Side-chain changes in an antibody Fv against a high-potential iron-sulfur protein

The binder covers a surface made mostly of loops, with a short stretch of helix, on the high-potential iron-sulfur protein from Burkholderiales. This surface mixes aliphatic and aromatic side chains with polar and charged ones.

Target sequence: MEHSKISRRQLLIAPAALASSSLALAQNGPARVEEDSEQAQALGYRHDTLKVDAKKYPKHQAAQHCANCTFWQGKPNEPWAGCAMFGRKQIANAGWCQVWAKLPA

Starting Fv: VH: QVQLVQSGAEVKKPGASVKVSCKASGYTGNDFLMNWMRQAPGQGLEWMGWIIELVGFPTYADKFQGRVTFTLDTSISTAYMELSRLRSDDTAVYYCARFALKPEDLDKAKWGQGTLVTVSS VL: DVVMTQSPLSLPVTLGQPASISCRSSQSLQGYKGLNFLHWYLQKPGQSPQLLIYLASNRQWGVPDRFSGSGSGTDFTLKISRVEAEDVGVYYCMQDFWLPRTFGQGTKLEIK

In silico complex, binder last:
């Protein structure tokens, strides 16, 4: 992987103006929720609302998904974003859990 | 009348644990988050976490992860917060607060009266 | 963590005069469909906090109409059009869009 091999200190050779830009680098994105995690299972979370077992979750409706939930923290079309129910982990745009809540009118 | 009634004040030594109860009355349903906050003397409010009443699954603020446990006893409509390995800077009033999960119920939020926990050597 | 910054921290007011409290968040509190997840609480002396304004601008049932909330995104204001003696206490803004939920430092309103 080209990014994993910084064989030279090219960023340090760059003039002092680039030193300030190097402080803005984000090295890792938030982890994504695993469907088999204790938290996901407790909430009945699935990455795809269409795969939710409606017999187990009778309040589920296929039109409900994370991107139209009150707790969605992303832009409408982002494939993954944060959710207040899952802390720092990301959930899928098309996902669902049993605490899904519509926005107020 | 909808009320949250908390257990009485506690005095503890450093290293001990405290368990605060919060009994709900007059409520129906379980579309709520039972939140726990604290307020040190003369200080502002600090969120400790919540427990999702529907499923009994807790979320803890990072500062308290590993020291705090939230539980529910639905048979007596009571939530509990247990804080372990107490330090003197854990001296505070601890509040339970039941906040609506759904936006249409936001006006149903209620706070307990608070429980003073004093940690002194 | 989202930092909520209130101004002023101390607010002495003459009875009958207006009061204004500012709350600024370090990140936008505006979510899906433009709702702002910012709430105002009053903690009267010796009492637990009580909700005044939810979702930036909606008055809780029973709150007098002299209280109003406004703002969006990162900048919010609570206004009291005419301060009464019962308004004494500490006012907190709180956000519940991001985890952890965070409060402003509080604004102590006093009658001078």
């Amino acid at each position: 992987m080209e990014h994993s091999k910084i064989s030279r200190r090219q960023l340090l050779i760059a003039p002092a103006a680039l030193a300030s830009s190097s402080l803005a680098l984000a090295q890792n994105g938030p982890a994504r929720v695993e469907e088999d995690s204790e938290q996901a299972q407790a909430l009945g979370y699935r990455h795809d609302t269409l795969k939710v077992d409606a017999k187990k979750y009778p309040k589920h409706q296929a039109a409900q998904h994370c991107a139209n939930c009150t707790f969605w923290q992303g832009k409408p079309n982002e494939p993954w974003a944060g959710c207040a129910m899952f802390g720092r982990k990301q959930i899928a745009n098309a996902g669902w859990c049993q605490v899904w809540a519509k926005l107020p009118a | 009348q909808v009320q949250l009634v908390q257990s009485g004040a506690e005095v503890k030594k450093p290293g001990a644990s405290v368990k605060v109860s919060c009994k709900a009355s007059g409520y129906t349903g379980n579309d709520f988050l039972m939140n726990w906050m604290r307020q040190a003397p003369g200080q502002g409010l600090e969120w400790m976490g919540w427990i999702i009443e529907l499923v009994g699954f807790p979320t803890y603020a990072d500062k308290f992860q590993g020291r705090v446990t939230f539980t529910l006893d639905t048979s007596i409509s009571t939530a509990y917060m247990e804080l372990s390995r107490l330090r003197s800077d854990d001296t505070a009033v601890y509040y339970c607060a039941r906040f609506a999960l759904k936006p249409e119920d936001l006006d149903k939020a209620k706070w307990g009266q608070g429980t003073l926990v004093t940690v002194s050597s | 963590d989202v930092v909520m910054t209130q101004s002023p921290l101390s607010l002495p007011v003459t009875l009958g005069q207006p009061a204004s409290i500012s709350c600024r968040s370090s990140q936008s509190l505006q979510g899906y469909k433009g709702l702002n997840f910012l709430h105002w609480y009053l903690q009267k002396p010796g009492q637990s906090p009580q909700l005044l304004i939810y979702l930036a601008s909606n008055r809780q049932w029973g709150v007098p109409d002299r209280f109003s909330g406004s703002g969006s995104g990162t900048d919010f204001t609570l206004k009291i059009s005419r301060v009464e003696a019962e308004d004494v206490g500490v006012y907190y803004c709180m956000q519940d869009f991001w985890l952890p939920r965070t409060f402003g430092q509080g604004t102590k309103l006093e009658i001078k």

Binder residues are marked HC for the heavy chain or LC for the light chain, and numbering is sequential along each chain. All structures and binding outcomes here are computed, not measured. Each design makes one change to the baseline, the best design so far, which at first is the starting Fv.

1. Relative to the baseline, HC V55F is predicted to bind far worse. The valine, in CDR-H2, rests against target L43 and Q98. With phenylalanine the complex cannot be placed reliably, so there are no new contacts to interpret. The ring may be too large for the space the valine occupies. The valine stays.

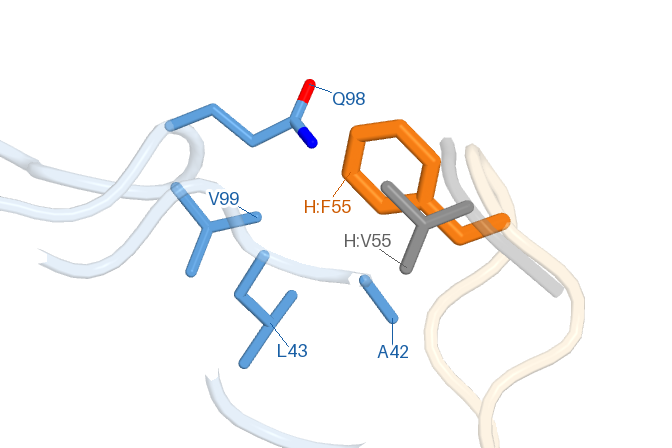
HC V55F, with the old side chain in gray, the new one in orange, and target A42, L43, Q98 and V99 in blue. Each close-up shows one of several predicted models, with close polar atoms joined by dashes; the discussion ignores those that don't recur across predictions.

2. Given HC F57N, predicted binding to the target drops. This CDR-H2 phenylalanine lies across target E38, Q39 and A42 on the helix, whereas asparagine only grazes Q39. A salt bridge appears elsewhere, between LC D1 and target R88, but apparently does not make up for the lost cover over the helix. The change is discarded.

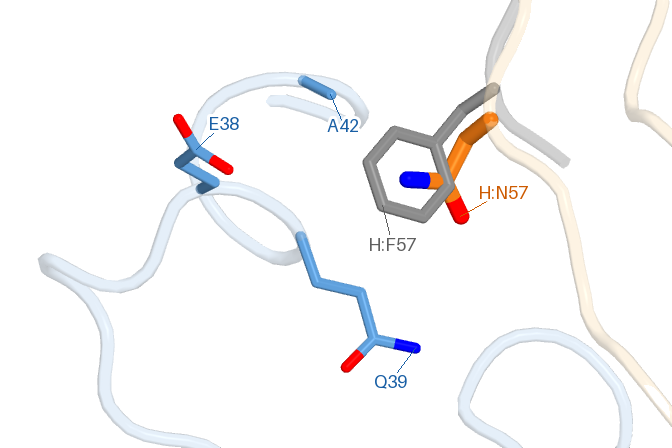
HC F57N beside target E38, Q39 and A42.

3. Per the model, LC F37R probably boosts affinity for the target. In CDR-L1, the phenylalanine simply touches target T70, while arginine forms a hydrogen bond with it, suggesting that the threonine is better served by a polar partner. The salt bridge from LC D1 to target R88 also appears, though design 2 shows that it does not ensure a gain. This design becomes the baseline.

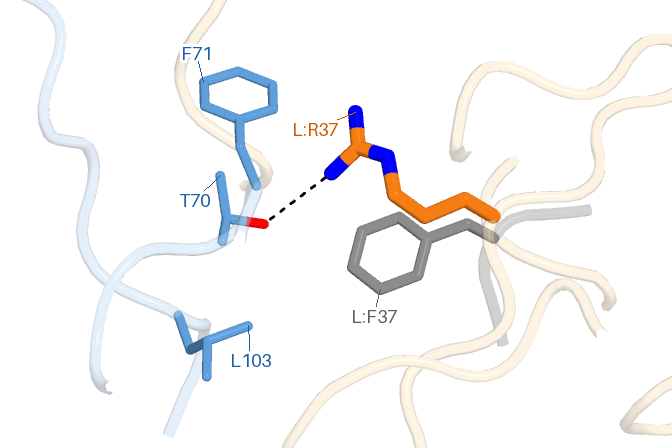
LC F37R with target T70, F71 and L103.

4. Compared with the new baseline, LC Y32F is expected to bind about the same. Either ring at this CDR-L1 position meets target P76 and L103, so the tyrosine hydroxyl seems to add little. The baseline keeps its tyrosine.

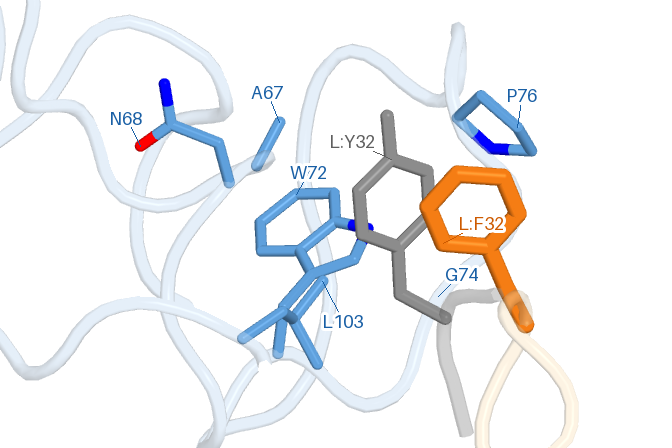
LC Y32F among target A67, N68, W72, G74, P76 and L103.

5. With LC F97Y, computed binding stays roughly level. Both versions of this CDR-L3 residue lie against target Q73 and hydrogen-bond to it through their backbone, an interaction that needs no side-chain hydroxyl. Nearby, LC L99 picks up a contact with target A84, without evident benefit. The change is not carried forward.

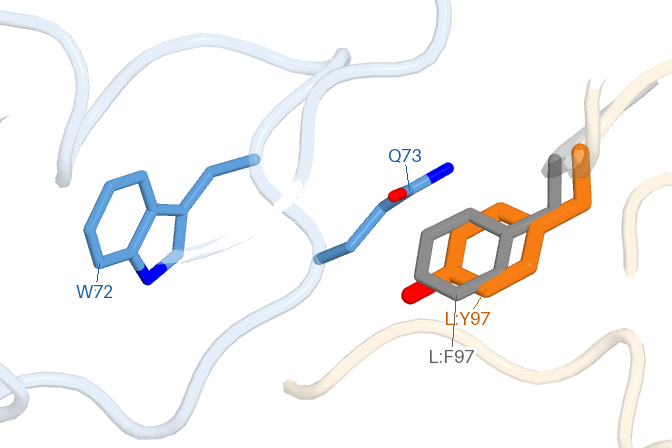
LC F97Y next to target W72 and Q73.

6. In the model, LC L99V leaves affinity essentially unaltered. The CDR-L3 leucine touches target G87, and valine touches both A84 and G87. Reaching the alanine with a small aliphatic side chain appears insufficient to matter, and leucine remains in the baseline.

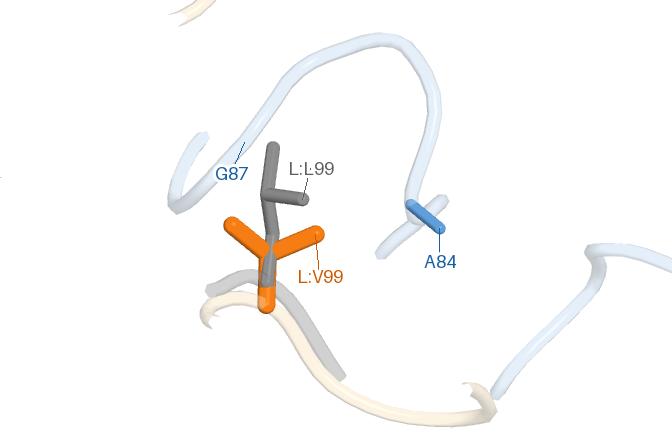
LC L99V with target A84 and G87.

7. Against the baseline, HC K102L is predicted to bind worse. The CDR-H3 lysine only brushes target A101, and leucine makes fuller contact with it, so the contacts do not explain the loss. Removing the charge might affect the loop's shape or solvation. The lysine is retained.

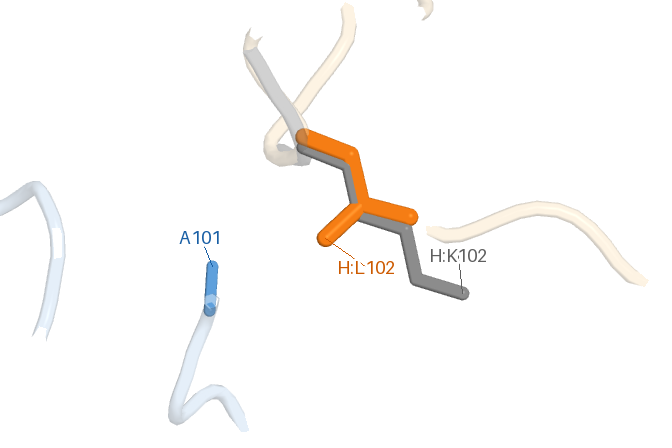
HC K102L beside target A101.

8. Modelled binding holds about level with HC F57Y. Tyrosine covers target E38, Q39 and A42 just as phenylalanine does. Taken with the asparagine of design 2, this suggests that the helix favors a broad ring and is indifferent to an added hydroxyl. The baseline is unchanged.

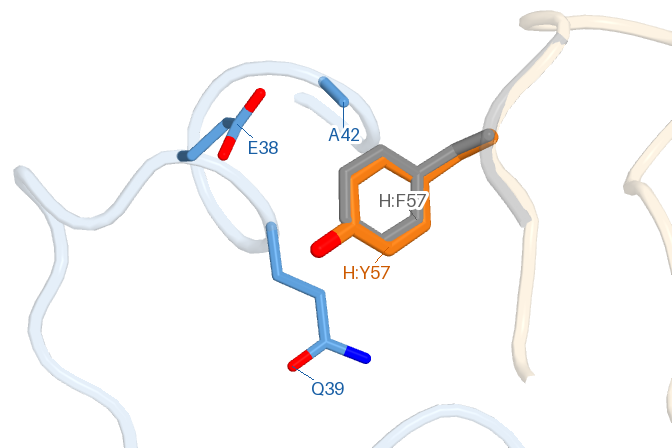
HC F57Y alongside target E38, Q39 and A42.

9. By the model's estimate, LC W98Y probably has little effect on affinity. Tryptophan and tyrosine at this CDR-L3 position both lean on target Q73, so the larger ring system seems unnecessary for that contact. The tryptophan stays.

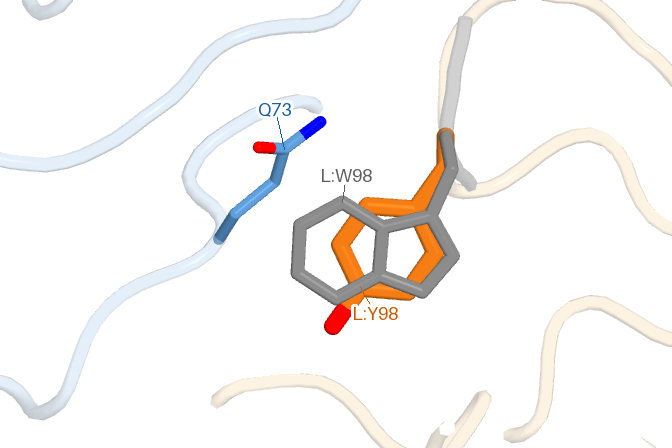
LC W98Y next to target Q73.

10. Relative to the baseline, HC L101M is expected to bind worse. From CDR-H3, leucine fits against a hydrophobic cluster of target F71, M85 and V99. Methionine keeps F71 and V99 but loses M85. Both side chains are nonpolar, so the likely difference is shape, with branched leucine filling the site better than a flexible, unbranched chain. The change is dropped.

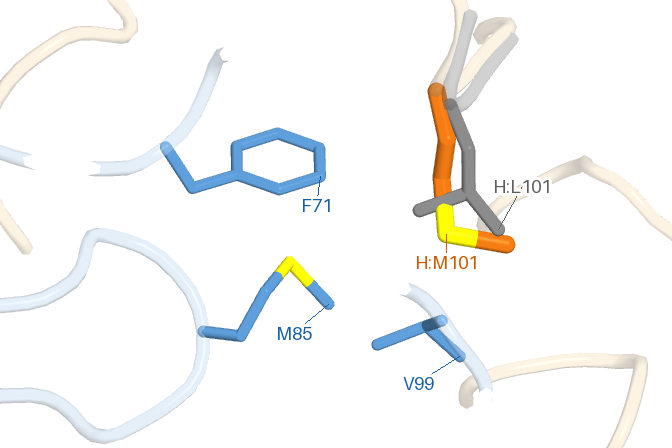
HC L101M with target F71, M85 and V99.

11. Given LC L99F, predicted binding rises. Where leucine reaches only target G87, phenylalanine spans A84, G87 and R88. Valine also reaches A84 without a gain, so the benefit plausibly comes from the ring's larger surface and its contact with the arginine, whose long side chain can lie well against an aromatic face. This design, with LC R37 and LC F99, becomes the baseline.

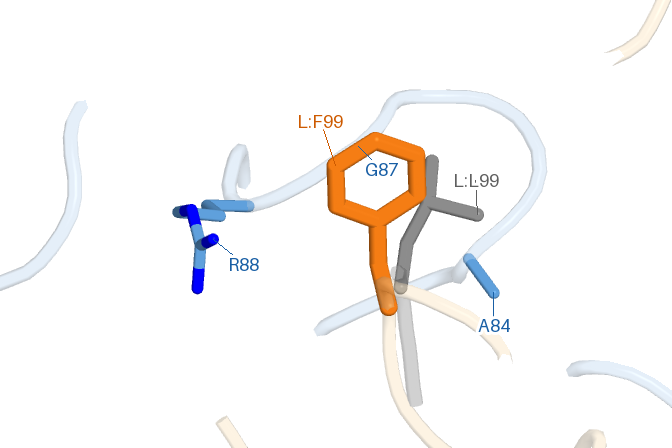
LC L99F beside target A84, G87 and R88.

12. Per the model, HC L33W probably leaves affinity about where it is. The CDR-H1 leucine contacts target M85, and tryptophan extends to F71 as well. However, HC W50 loses its own contact with target M85, so the extra bulk may just trade one interaction for another. The leucine is kept.

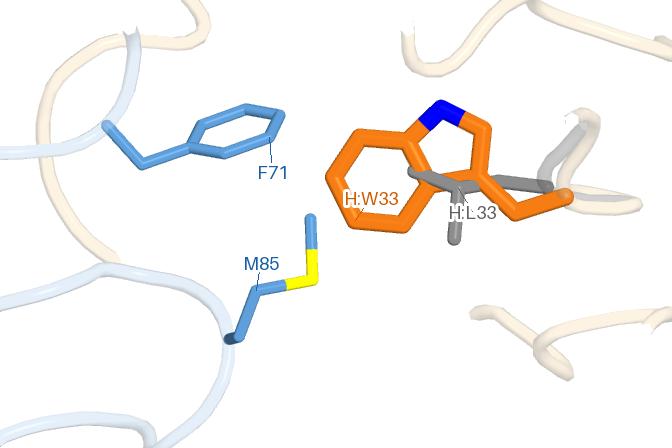
HC L33W with target F71 and M85.

13. Compared with the baseline, LC F99D is predicted to bind far worse. Of the ring's contacts with target A84, G87 and R88, aspartate retains only G87, and the salt bridge from framework residue HC D62 to target R88 disappears too. An acid might look like a natural partner for that arginine, but here it seems to remove useful nonpolar surface and disturb an existing charge pair. The phenylalanine stays.

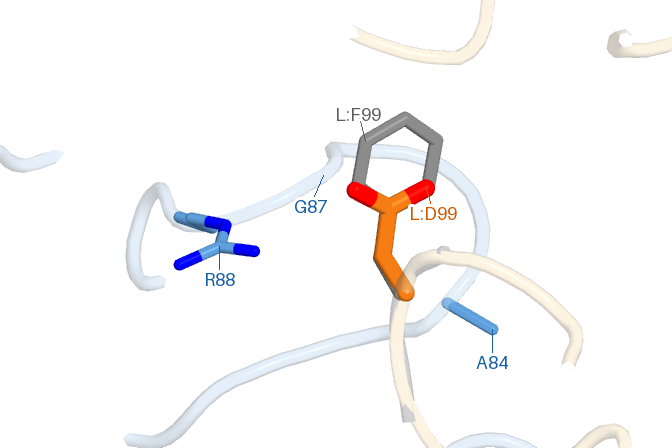
LC F99D beside target A84, G87 and R88.

14. With HC F57Y, now made on the baseline carrying LC F99, computed binding again stays about level. Both rings sit over target E38, Q39 and A42, which supports the reading from design 8 that the hydroxyl is tolerated but unneeded. The change is not kept.

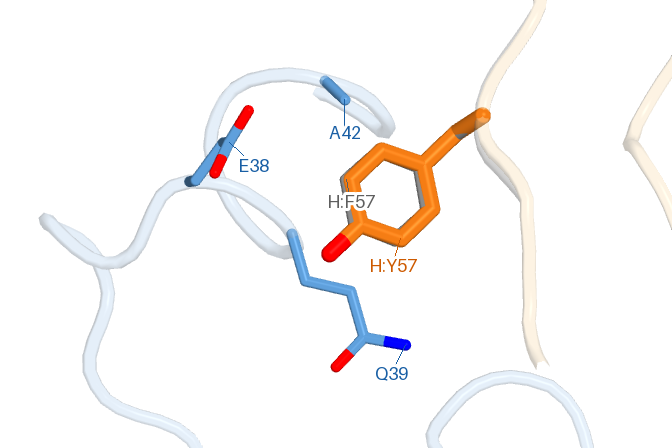
HC F57Y with target E38, Q39 and A42.

15. According to the model, LC Y32L probably raises affinity. In the current baseline, the tyrosine hydrogen-bonds to the backbone of target A67 and touches W72, P76 and L103. Leucine gives up that bond, preserves the other contacts and adds target N68. A compact, branched side chain may fit this spot better than a ring, since removing only the hydroxyl makes little difference on the earlier baseline of design 4. This design becomes the baseline.

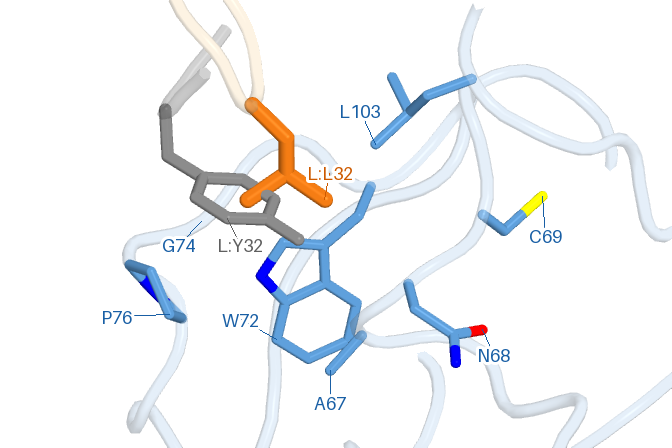
LC Y32L among target A67, N68, W72, P76 and L103.

16. Relative to that baseline, HC W50F is expected to bind about the same. The CDR-H2 tryptophan meets target A84 and M85, while phenylalanine meets only M85, and HC L101 loses touch with that same methionine. The contacts do not explain why these losses cost so little, and they caution against attributing design 10 to the target M85 contact alone. The tryptophan remains.

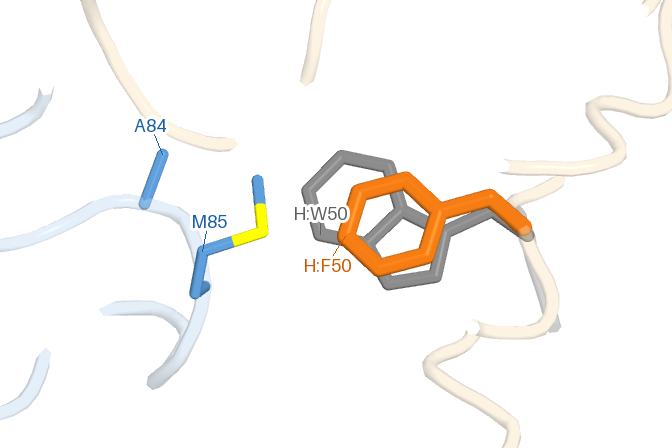
HC W50F next to target A84 and M85.

17. Given HC D107N, modelled binding is essentially steady. Neither aspartate nor asparagine at this CDR-H3 position makes lasting contact with the target, which is consistent with the charge mattering little here. The baseline stands.

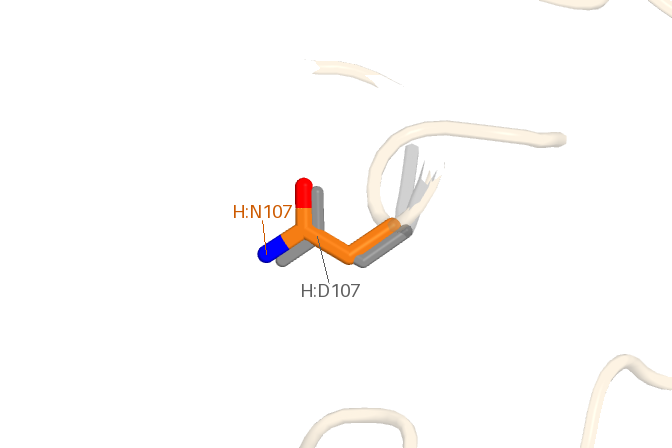
HC D107N, with no target residue near enough to be drawn.

18. In the model, LC W98L probably does not shift affinity appreciably. Leucine maintains the tryptophan's contact with target Q73, although neighboring LC F97 no longer touches target W72. Together with design 9, this suggests that the position does not need an aromatic ring. The change is not adopted.

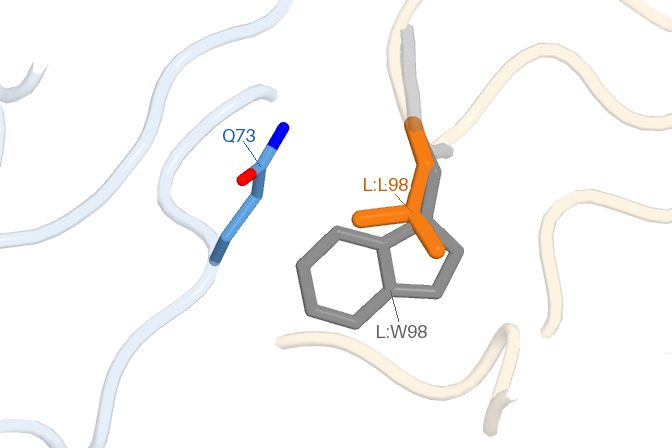
LC W98L beside target Q73.

The best design overall is design 15, which carries LC Y32L, LC F37R and LC L99F. It is predicted to bind far better than the starting Fv, and its interface is modelled with confidence.

Final Fv: VH: QVQLVQSGAEVKKPGASVKVSCKASGYTGNDFLMNWMRQAPGQGLEWMGWIIELVGFPTYADKFQGRVTFTLDTSISTAYMELSRLRSDDTAVYYCARFALKPEDLDKAKWGQGTLVTVSS VL: DVVMTQSPLSLPVTLGQPASISCRSSQSLQGLKGLNRLHWYLQKPGQSPQLLIYLASNRQWGVPDRFSGSGSGTDFTLKISRVEAEDVGVYYCMQDFWFPRTFGQGTKLEIK

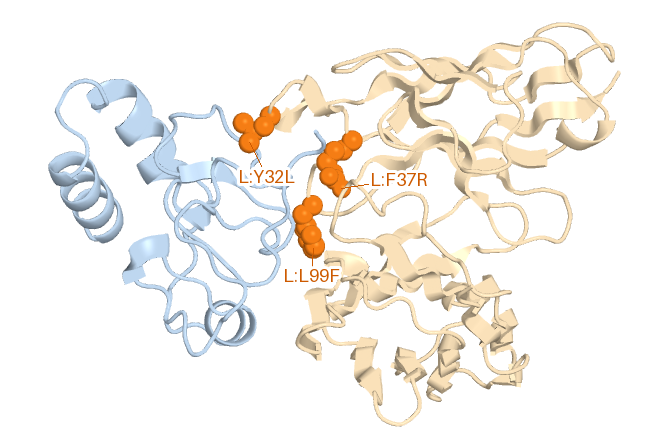
The whole final complex, with the target in pale blue, the binder in pale orange, and the side chains changed by LC Y32L, LC F37R and LC L99F as orange spheres.

On the light chain, the predictions favor a hydrogen-bonding arginine at LC 37 facing target T70, a leucine at LC 32 among target N68, W72, P76 and L103, and a phenylalanine at LC 99 across target A84, G87 and R88. Target R88 also forms salt bridges with HC D62 and LC D1, so the favored arrangement gives it charged partners from the framework and a nonpolar neighbor from CDR-L3. The backbone of LC F97 supplies a hydrogen bond to target Q73.

On the heavy chain, they favor an aromatic ring, phenylalanine or tyrosine, at HC 57 over the target helix, and leucine at HC 101 against target F71, M85 and V99. They also prefer the original valine at HC 55 and lysine at HC 102 to the replacements tried, although neither is a main contact in the final interface. There is more latitude at HC 33, HC 50, LC 97 and LC 98, where the other hydrophobic or aromatic residues tried do about equally well, and at HC 107, which accepts asparagine.

The changes to avoid, going by the predictions, are above all a bulky ring at HC 55 and an acid at LC 99, followed by a small polar residue at HC 57, methionine at HC 101 and leucine at HC 102.